Minibinder design against ribosome-binding factor A from Bacillota

Target sequence: MNIERVNSELQKRITDILRNDINDPRMDSLGIITIMEVQASSDLDNCKVYISVYGGEAKGNDAIKILQSMSNYIRKLLFERMKIRKVPFLTFHLDNTLDYVSKISSLIDETNKNKK

Starting binder sequence: SELEMELEALEEIESMILQMTPANRVKISKMVLSKFIAYEFPDLVIDKMAEILQGFQEEYDYWNQ

In silico complex, binder last:
């Protein structure tokens, strides 16, 4: 089994489920959710799902809590729709790359100026 | 001291990088290392950042093989 193919399929299926199969009203507060990266362990015990949220009223950590509360339901749907030997448990993690890139750049520049 | 400030900045940068996806941890660590080299940060700081990048790269390669 090719883990890269499993990760790609998991990403596609989870995206579809979040878009089409969740009727929880808390989803309205999340805005646009994008699956940025999926990383399943080779034994398929666990899968890290990295997400970005845009335009929602909920803070990023609150969005993670909401998604994590749905993880068993999402896993059930994955089991019904995927042809893999087992479906991993899902943990959701916030991707804060864009929020931090400018902060990191500024900190480097600021530290460099203070060297003189 | 100037070195203390540079090492404190590195620790803060690492904590921010840990909030990213595994792929972006590698990408952003490379950008940080490049800036440290270009700005002529001390060898100790550059070496520590290179070790951080190596760790993220090895973790990424392990999960994507």
């Amino acid at each position: 089994m090719n883990i890269e193919r499993v990760n790609s399929e998991l990403q596609k299926r989870i995206t579809d489920i979040l878009r089409n199969d969740i009727n929880d009203p808390r989803m309205d507060s999340l805005g646009i959710i994008t699956i940025m990266e999926v990383q399943a362990s080779s034994d398929l015990d666990n899968c890290k799902v990295y997400i970005s949220v845009y335009g929602g009223e909920a803070k990023g950590n609150d969005a993670i809590k909401i998604l994590q509360s749905m993880s068993n339901y999402i896993r059930k749907l994955l089991f019904e729709r995927m042809k893999i030997r087992k479906v991993p448990f899902l943990t959701f993690h916030l991707d804060n790359t864009l929020d931090y890139v400018s902060k990191i750049s500024s900190l480097i520049d600021e530290t460099n100026k203070n060297k003189k | 001291s100037e070195l203390e400030m540079e090492l404190e900045a590195l620790e803060e940068i690492e904590s921010m990088i840990l909030q990213m996806t595994p792929a972006n941890r590698v990408k952003i660590s490379k950008m940080v290392l490049s800036k440290f080299i270009a700005y002529e940060f001390p060898d100790l700081v550059i070496d520590k950042m290179a070790e951080i990048l190596q760790g993220f790269q090895e973790e990424y390669d392990y999960w994507n093989q």

All structures and binding effects described here were computed, not measured.

1. E2D+M5I ranked level with the starting design, which remained the incumbent. In the binder's first helix, E2 had rested against target K115 and M5 against target N114. The shorter D2 held no steady contact and I5 only grazed target T111, so the original contacts appeared dispensable.

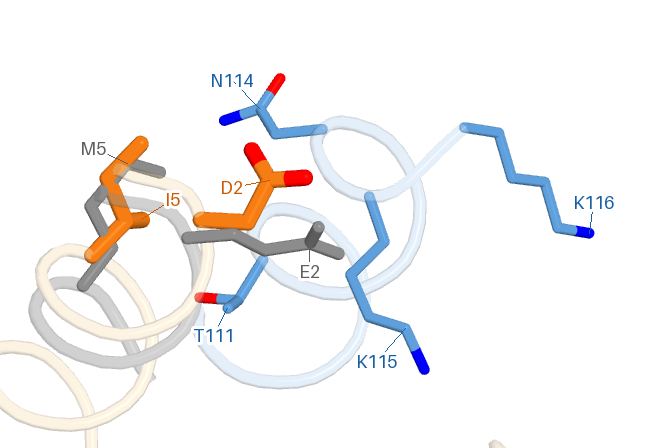
E2D+M5I near target T111, N114, K115 and K116, with old side chains in gray, new ones in orange and target residues in blue. Dashes in these pictures mark polar contacts in a single prediction; a bond that most other predictions lack is treated as absent in the text.

2. F36M left predicted affinity essentially unchanged and was not kept. In the binder's second helix, F36 had packed against target I108, whereas the flexible methionine found no steady partner. Binder A9 also lost target T111. Several other binder residues covered I108, which may have made the ring expendable.

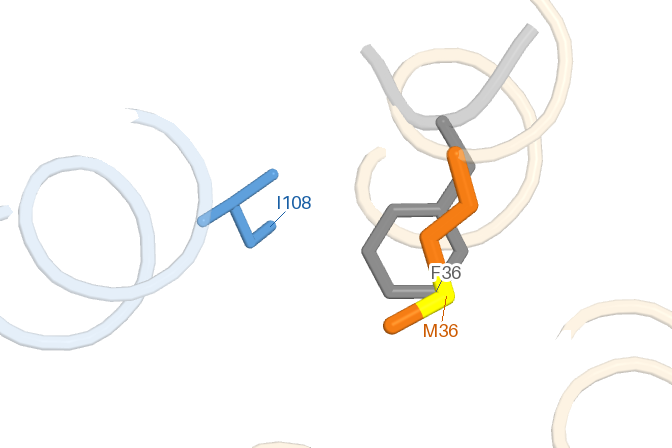
F36M beside target I108.

3. Q19G+E40N scored above the incumbent and replaced it. At the end of the first helix, glycine gave up the glutamine's packing on target Y100 but kept the backbone hydrogen bond to target N96. Binder loop position 40 likewise kept its backbone bond to target K115. Glycine may have eased the turn out of the helix, but no new contact explained the gain, and neither substitution was tested alone.

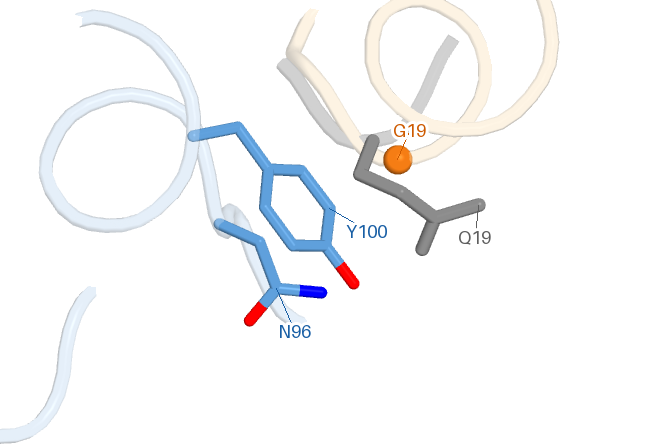
Q19G with target N96 and Y100.

4. M20F+V32H ranked far worse than the incumbent, and no reliable complex could be modelled. Binder M20, in the loop after the first helix, had lain against target T97 and Y100, and V32 against target I108. A rigid ring at 20 may have fitted poorly, or a polar histidine may have been unwelcome beside isoleucine.

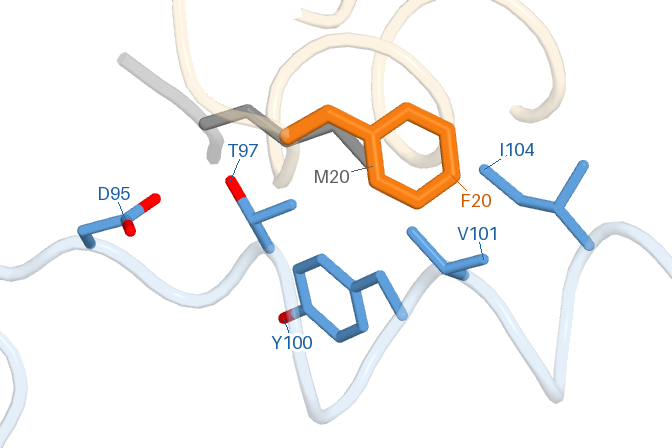
M20F overlaid on the earlier design's pose, with target D95, T97, Y100, V101 and I104.

5. With A9V+N64E, predicted affinity decreased, and the incumbent stood. Valine touched the same target residues as alanine, L107 and T111, but binder M5 lost target N114. Position 64, near the binder's C-terminus, made only glancing contacts before and after. The branched valine may have crowded a close helix contact, though the added negative charge could also have contributed.

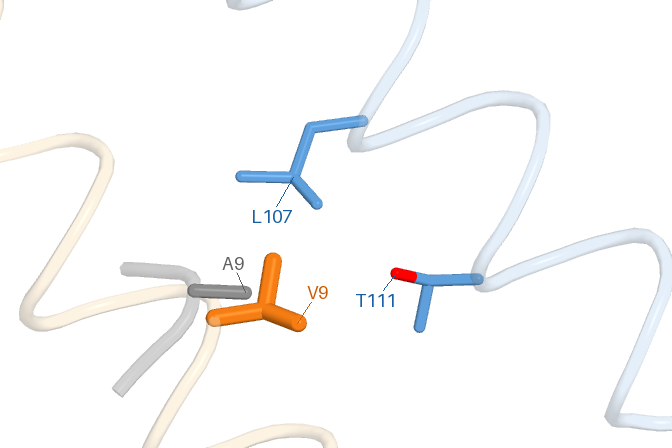
A9V against target L107 and T111.

6. I37K+A38E ranked better and became the incumbent. Neither position, both in the binder's second helix, made steady contact with the target before or after, so contacts did not explain the result. Replacing nonpolar side chains with charged, helix-compatible ones may have suited the binder's own surface.

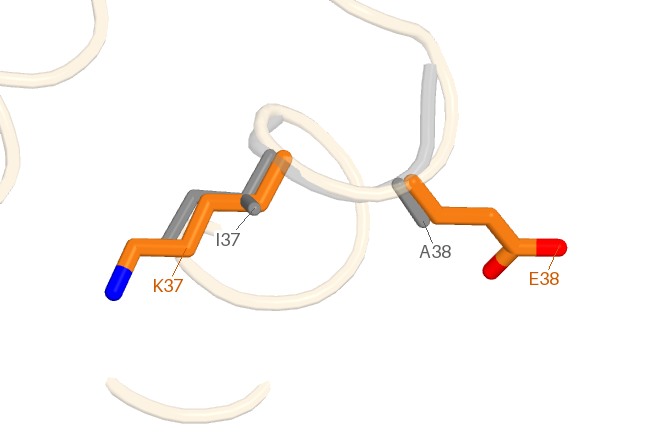
I37K+A38E, with no target residue close enough to be drawn.

7. E2D+Y60F scored below the incumbent and was dropped. Binder position 2 traded packing on target K115 for a slight touch on K116. In the third helix, position 60 lost its hydroxyl but still brushed target E37 and Q39. Since E2D had been tolerated in mutant 1, Y60F was the likelier cause, although the background and partner substitution differed.

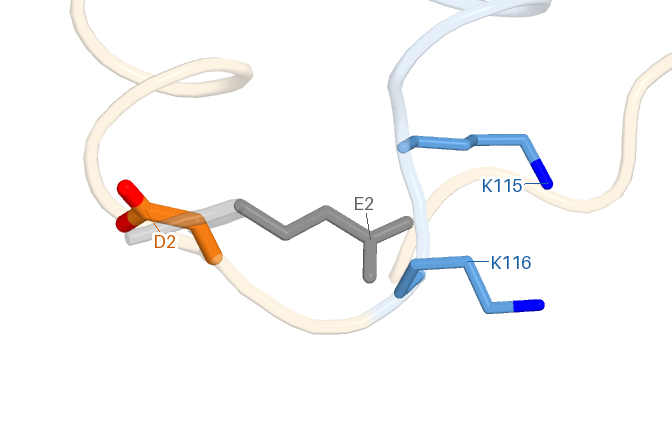
E2D near target K115 and K116.

8. Predicted affinity decreased sharply with M16L+M20A, which yielded no dependable binding pose. Binder M16 had reached across target Y100, K103 and I104, beside M20 on T97 and Y100. Leucine is shorter and branched, and alanine removes most of the side chain, so together they probably left this patch poorly filled. Both methionines stayed.

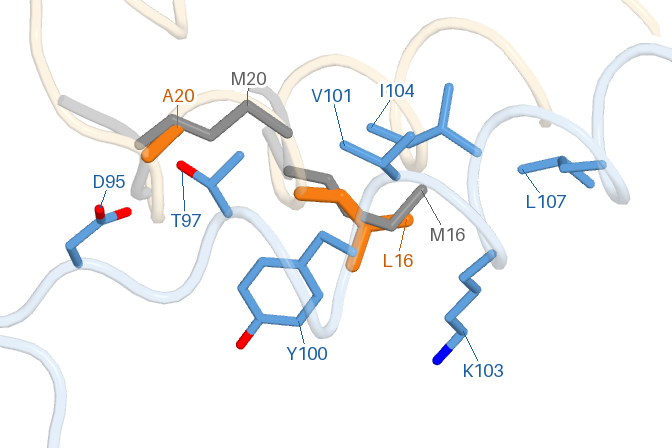
M16L+M20A with target T97, Y100, K103, I104 and their neighbors.

9. T21Y+N40G ranked about the same as the incumbent and was set aside. Binder loop residue T21 had hydrogen-bonded to target E37. Tyrosine lost that bond but added packing on target M36, keeping the contacts with E37, Y50 and D95 and the backbone bond to D95. Binder N24 stopped packing on target T97. The gains and losses may have offset each other. G40 still bonded to target K115 through its backbone, which required no side chain.

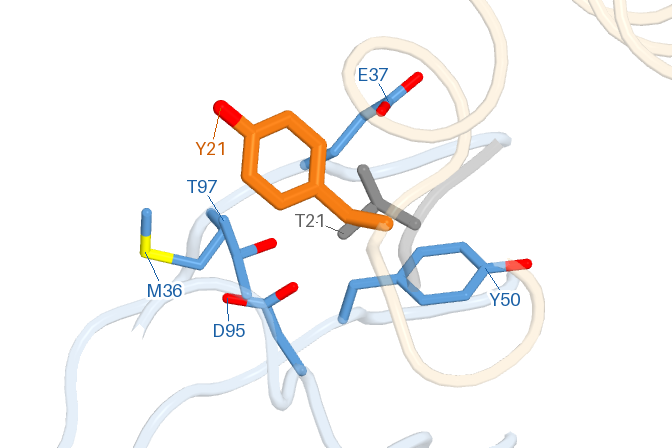
T21Y among target M36, E37, Y50, D95 and T97.

10. T21H+P22L scored far below the incumbent. Histidine hydrogen-bonded to target E37 and D95 but lost the backbone bond to D95 and packed only on Y50. Binder P22, at the start of the second helix, had sat against target E37, Q39 and Y50, while leucine made no steady contact. Binder A23 lost its backbone bond to target E37, and W63 lost target S41. New bonds from binder G19 to target N96 and binder N24 to target D95 did not compensate. The rigid proline may have been holding this turn in place, though its effect was not isolated.

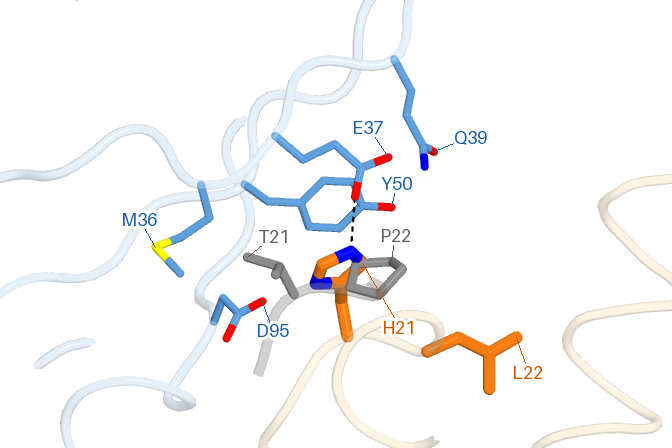
T21H+P22L with target M36, E37, Q39, Y50 and D95.

11. Y39L made no clear difference to predicted affinity, and tyrosine was retained. At the end of the binder's second helix, leucine kept the packing on target N112 and the backbone bond to K115, but lost I108 and the hydrogen bond to D109. Binder F41 also lost target K115. The tyrosine's extra reach apparently added little.

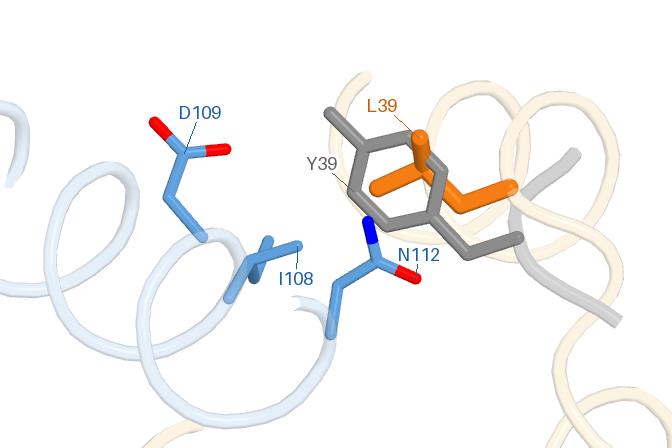
Y39L beside target I108, D109 and N112.

12. E6I+I13V scored level with the incumbent and was not adopted. In the first helix, I6 still packed on target T111 but replaced a salt bridge to K115 with packing. The smaller V13 kept target I104 and L107 while losing I108. Elsewhere, binder N40 lost its backbone bond to target K115, binder M5 gained contact with that lysine, and binder K35 formed a salt bridge with target D109. These exchanges may have balanced out.

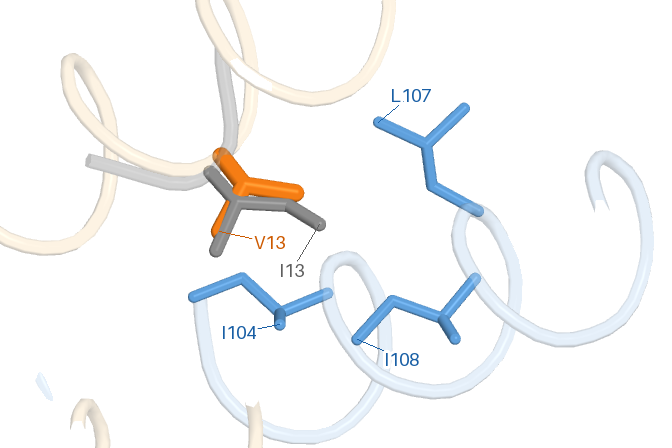
I13V facing target I104, L107 and I108.

13. For E12A+F41V, the ranking held steady, as did the incumbent. Binder E12 had packed on target L107, and loop residue F41 on target T111, N112 and K115. The smaller replacements kept only faint contacts, and binder E2 lost target K115. This again suggested that the target's C-terminal end tolerated looser packing.

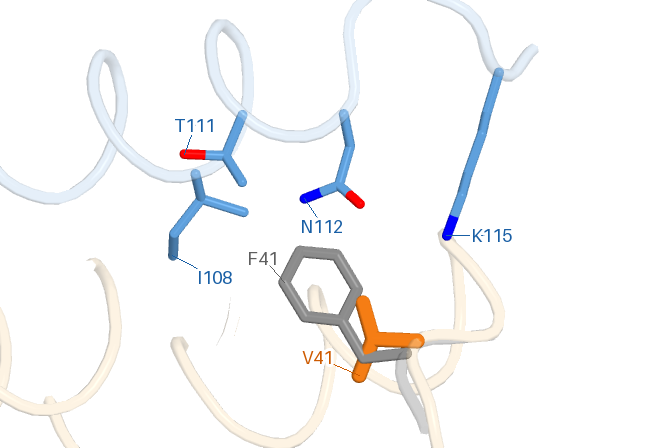
F41V near target I108, T111, N112 and K115.

14. T21S increased predicted affinity and gave a new incumbent. Serine kept the threonine's packing on target E37, Y50 and D95, its hydrogen bond to E37 and its backbone bond to D95, and added another hydrogen bond to D95. Binder N24 also bonded to D95, and binder I28 gained packing on target T97. Removing the methyl group probably let the hydroxyl serve both acidic residues while the loop stayed seated.

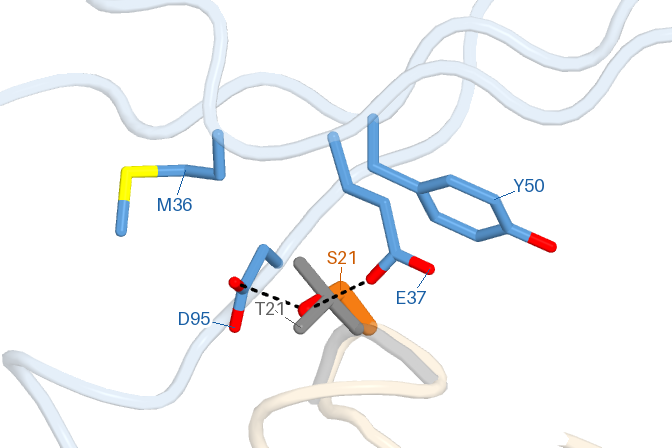
T21S with target M36, E37, Y50 and D95.

15. M20H+Y60R ranked far worse, with no trustworthy placement on the target. Binder M20 had packed on target T97, while Y60 had only skimmed target E37 and Q39. Phenylalanine, alanine and now histidine at 20 had all accompanied large losses, suggesting a need for methionine's long, flexible, nonpolar chain. Each came with a second substitution, however, so this remained an inference.

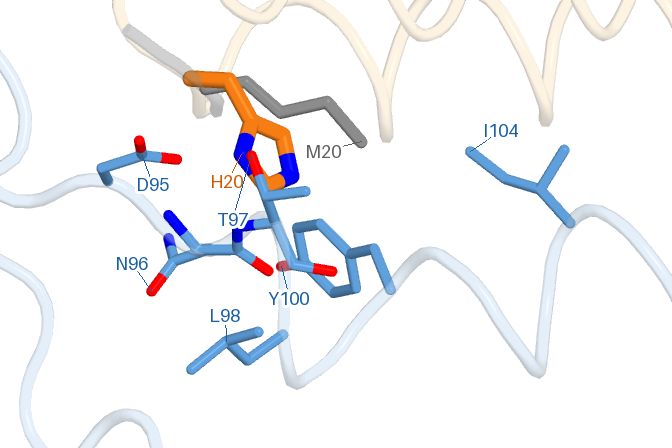
M20H overlaid on the earlier design's pose, with target D95, N96, T97, L98, Y100 and I104.

16. I28T scored about the same as the incumbent and was not carried forward. In the binder's second helix, isoleucine had packed on target T97, whereas the smaller, more polar threonine lightly touched T97, V101 and I104. Binder E6 lost target K115. Firm nonpolar packing at 28 did not appear essential.

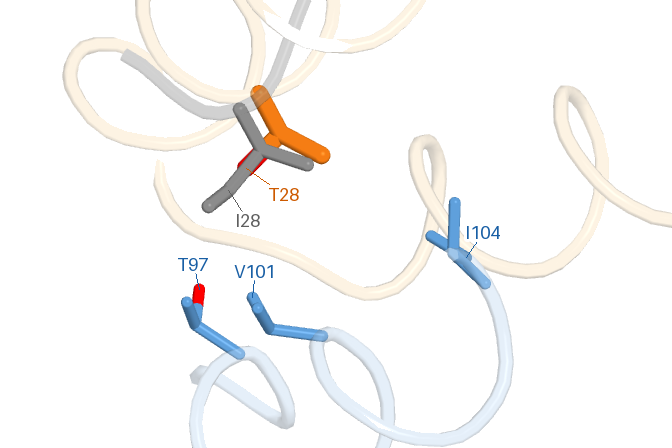
I28T near target T97, V101 and I104.

17. Predicted affinity hardly moved with S15E+E51D, and the incumbent remained. These positions, in the binder's first and third helices, had no steady target contact in either form, consistent with polar substitutions away from the interface having little effect.

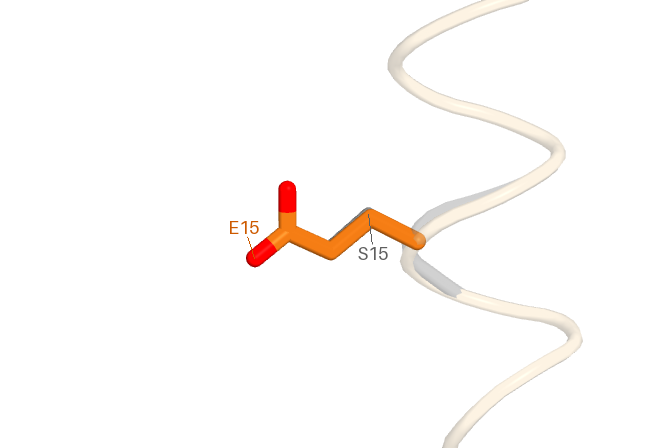
S15E, with no target residue close enough to be drawn.

18. S21F+K35R ranked worse and was discarded. Phenylalanine added packing on target M36 and kept the backbone bond to D95, but lost serine's side-chain bonds to E37 and D95. Binder N24 lost its bond to D95, and both N24 and I28 stopped packing on target T97. In the second helix, R35 kept target I108 and gained a salt bridge to D109. The weakened polar network probably outweighed these gains. Tyrosine at 21 had been tolerated, but in comparison with threonine, which had less of this network to lose.

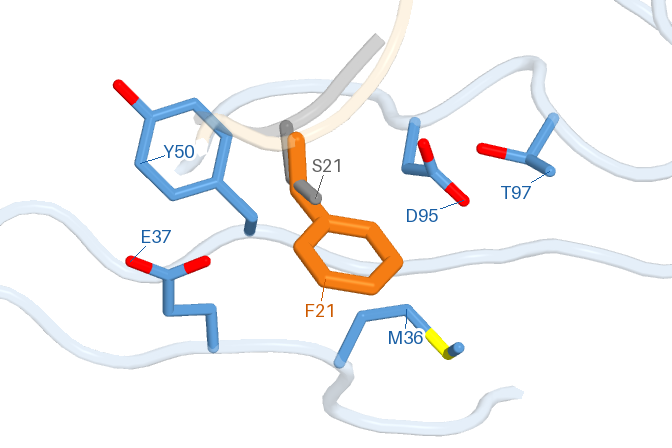
S21F among target M36, E37, Y50, D95 and T97.

The best design was mutant 14, carrying Q19G+T21S+I37K+A38E+E40N. It ranked far better than the starting design, and its interface was predicted with confidence.

Final binder sequence: SELEMELEALEEIESMILGMSPANRVKISKMVLSKFKEYNFPDLVIDKMAEILQGFQEEYDYWNQ

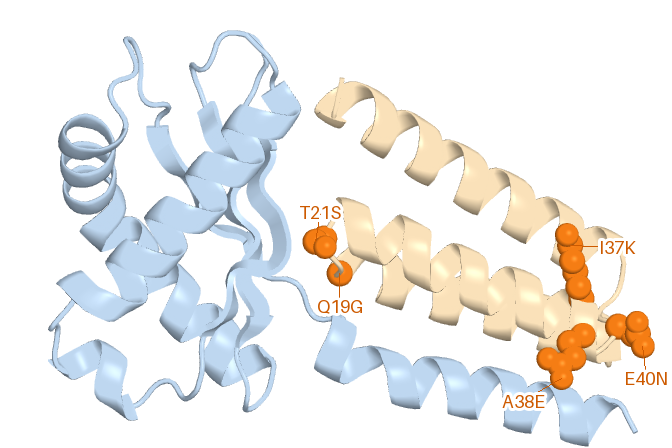
The final complex, with the target in pale blue, the binder in pale orange and side chains that differ from the start as orange spheres.

The predictions favored a binder that set a well-shaped turn against target E37, Q39, Y50 and D95 through T97. The clearest preference was for a small hydroxyl side chain, serine, at binder position 21, bonding to target E37 and D95 with support from binder N24. Rings there brought no gain in the pairs tested. Binder P22 supplied compact packing on target Q39 and Y50, while the backbones of G19, S21 and A23 bonded to target N96, D95 and E37, respectively.

Along the target helix, the predictions favored long, flexible, nonpolar side chains at binder 16 and 20, covering target T97, Y100 and I104. Farther along, a small A9 and nonpolar I13 and V32 covered target L107, I108 and T111. Replacing M16, M20, P22 or V32, enlarging A9 and altering Y60 all accompanied losses and were best avoided, though each was seen only in a double mutant.

Binder positions 28, 36, 39 and 41 tolerated smaller side chains, and neither mutant that added a salt bridge to target D109 ranked better. Away from the interface, the predictions favored the charged pair K37 and E38 on the binder's second helix.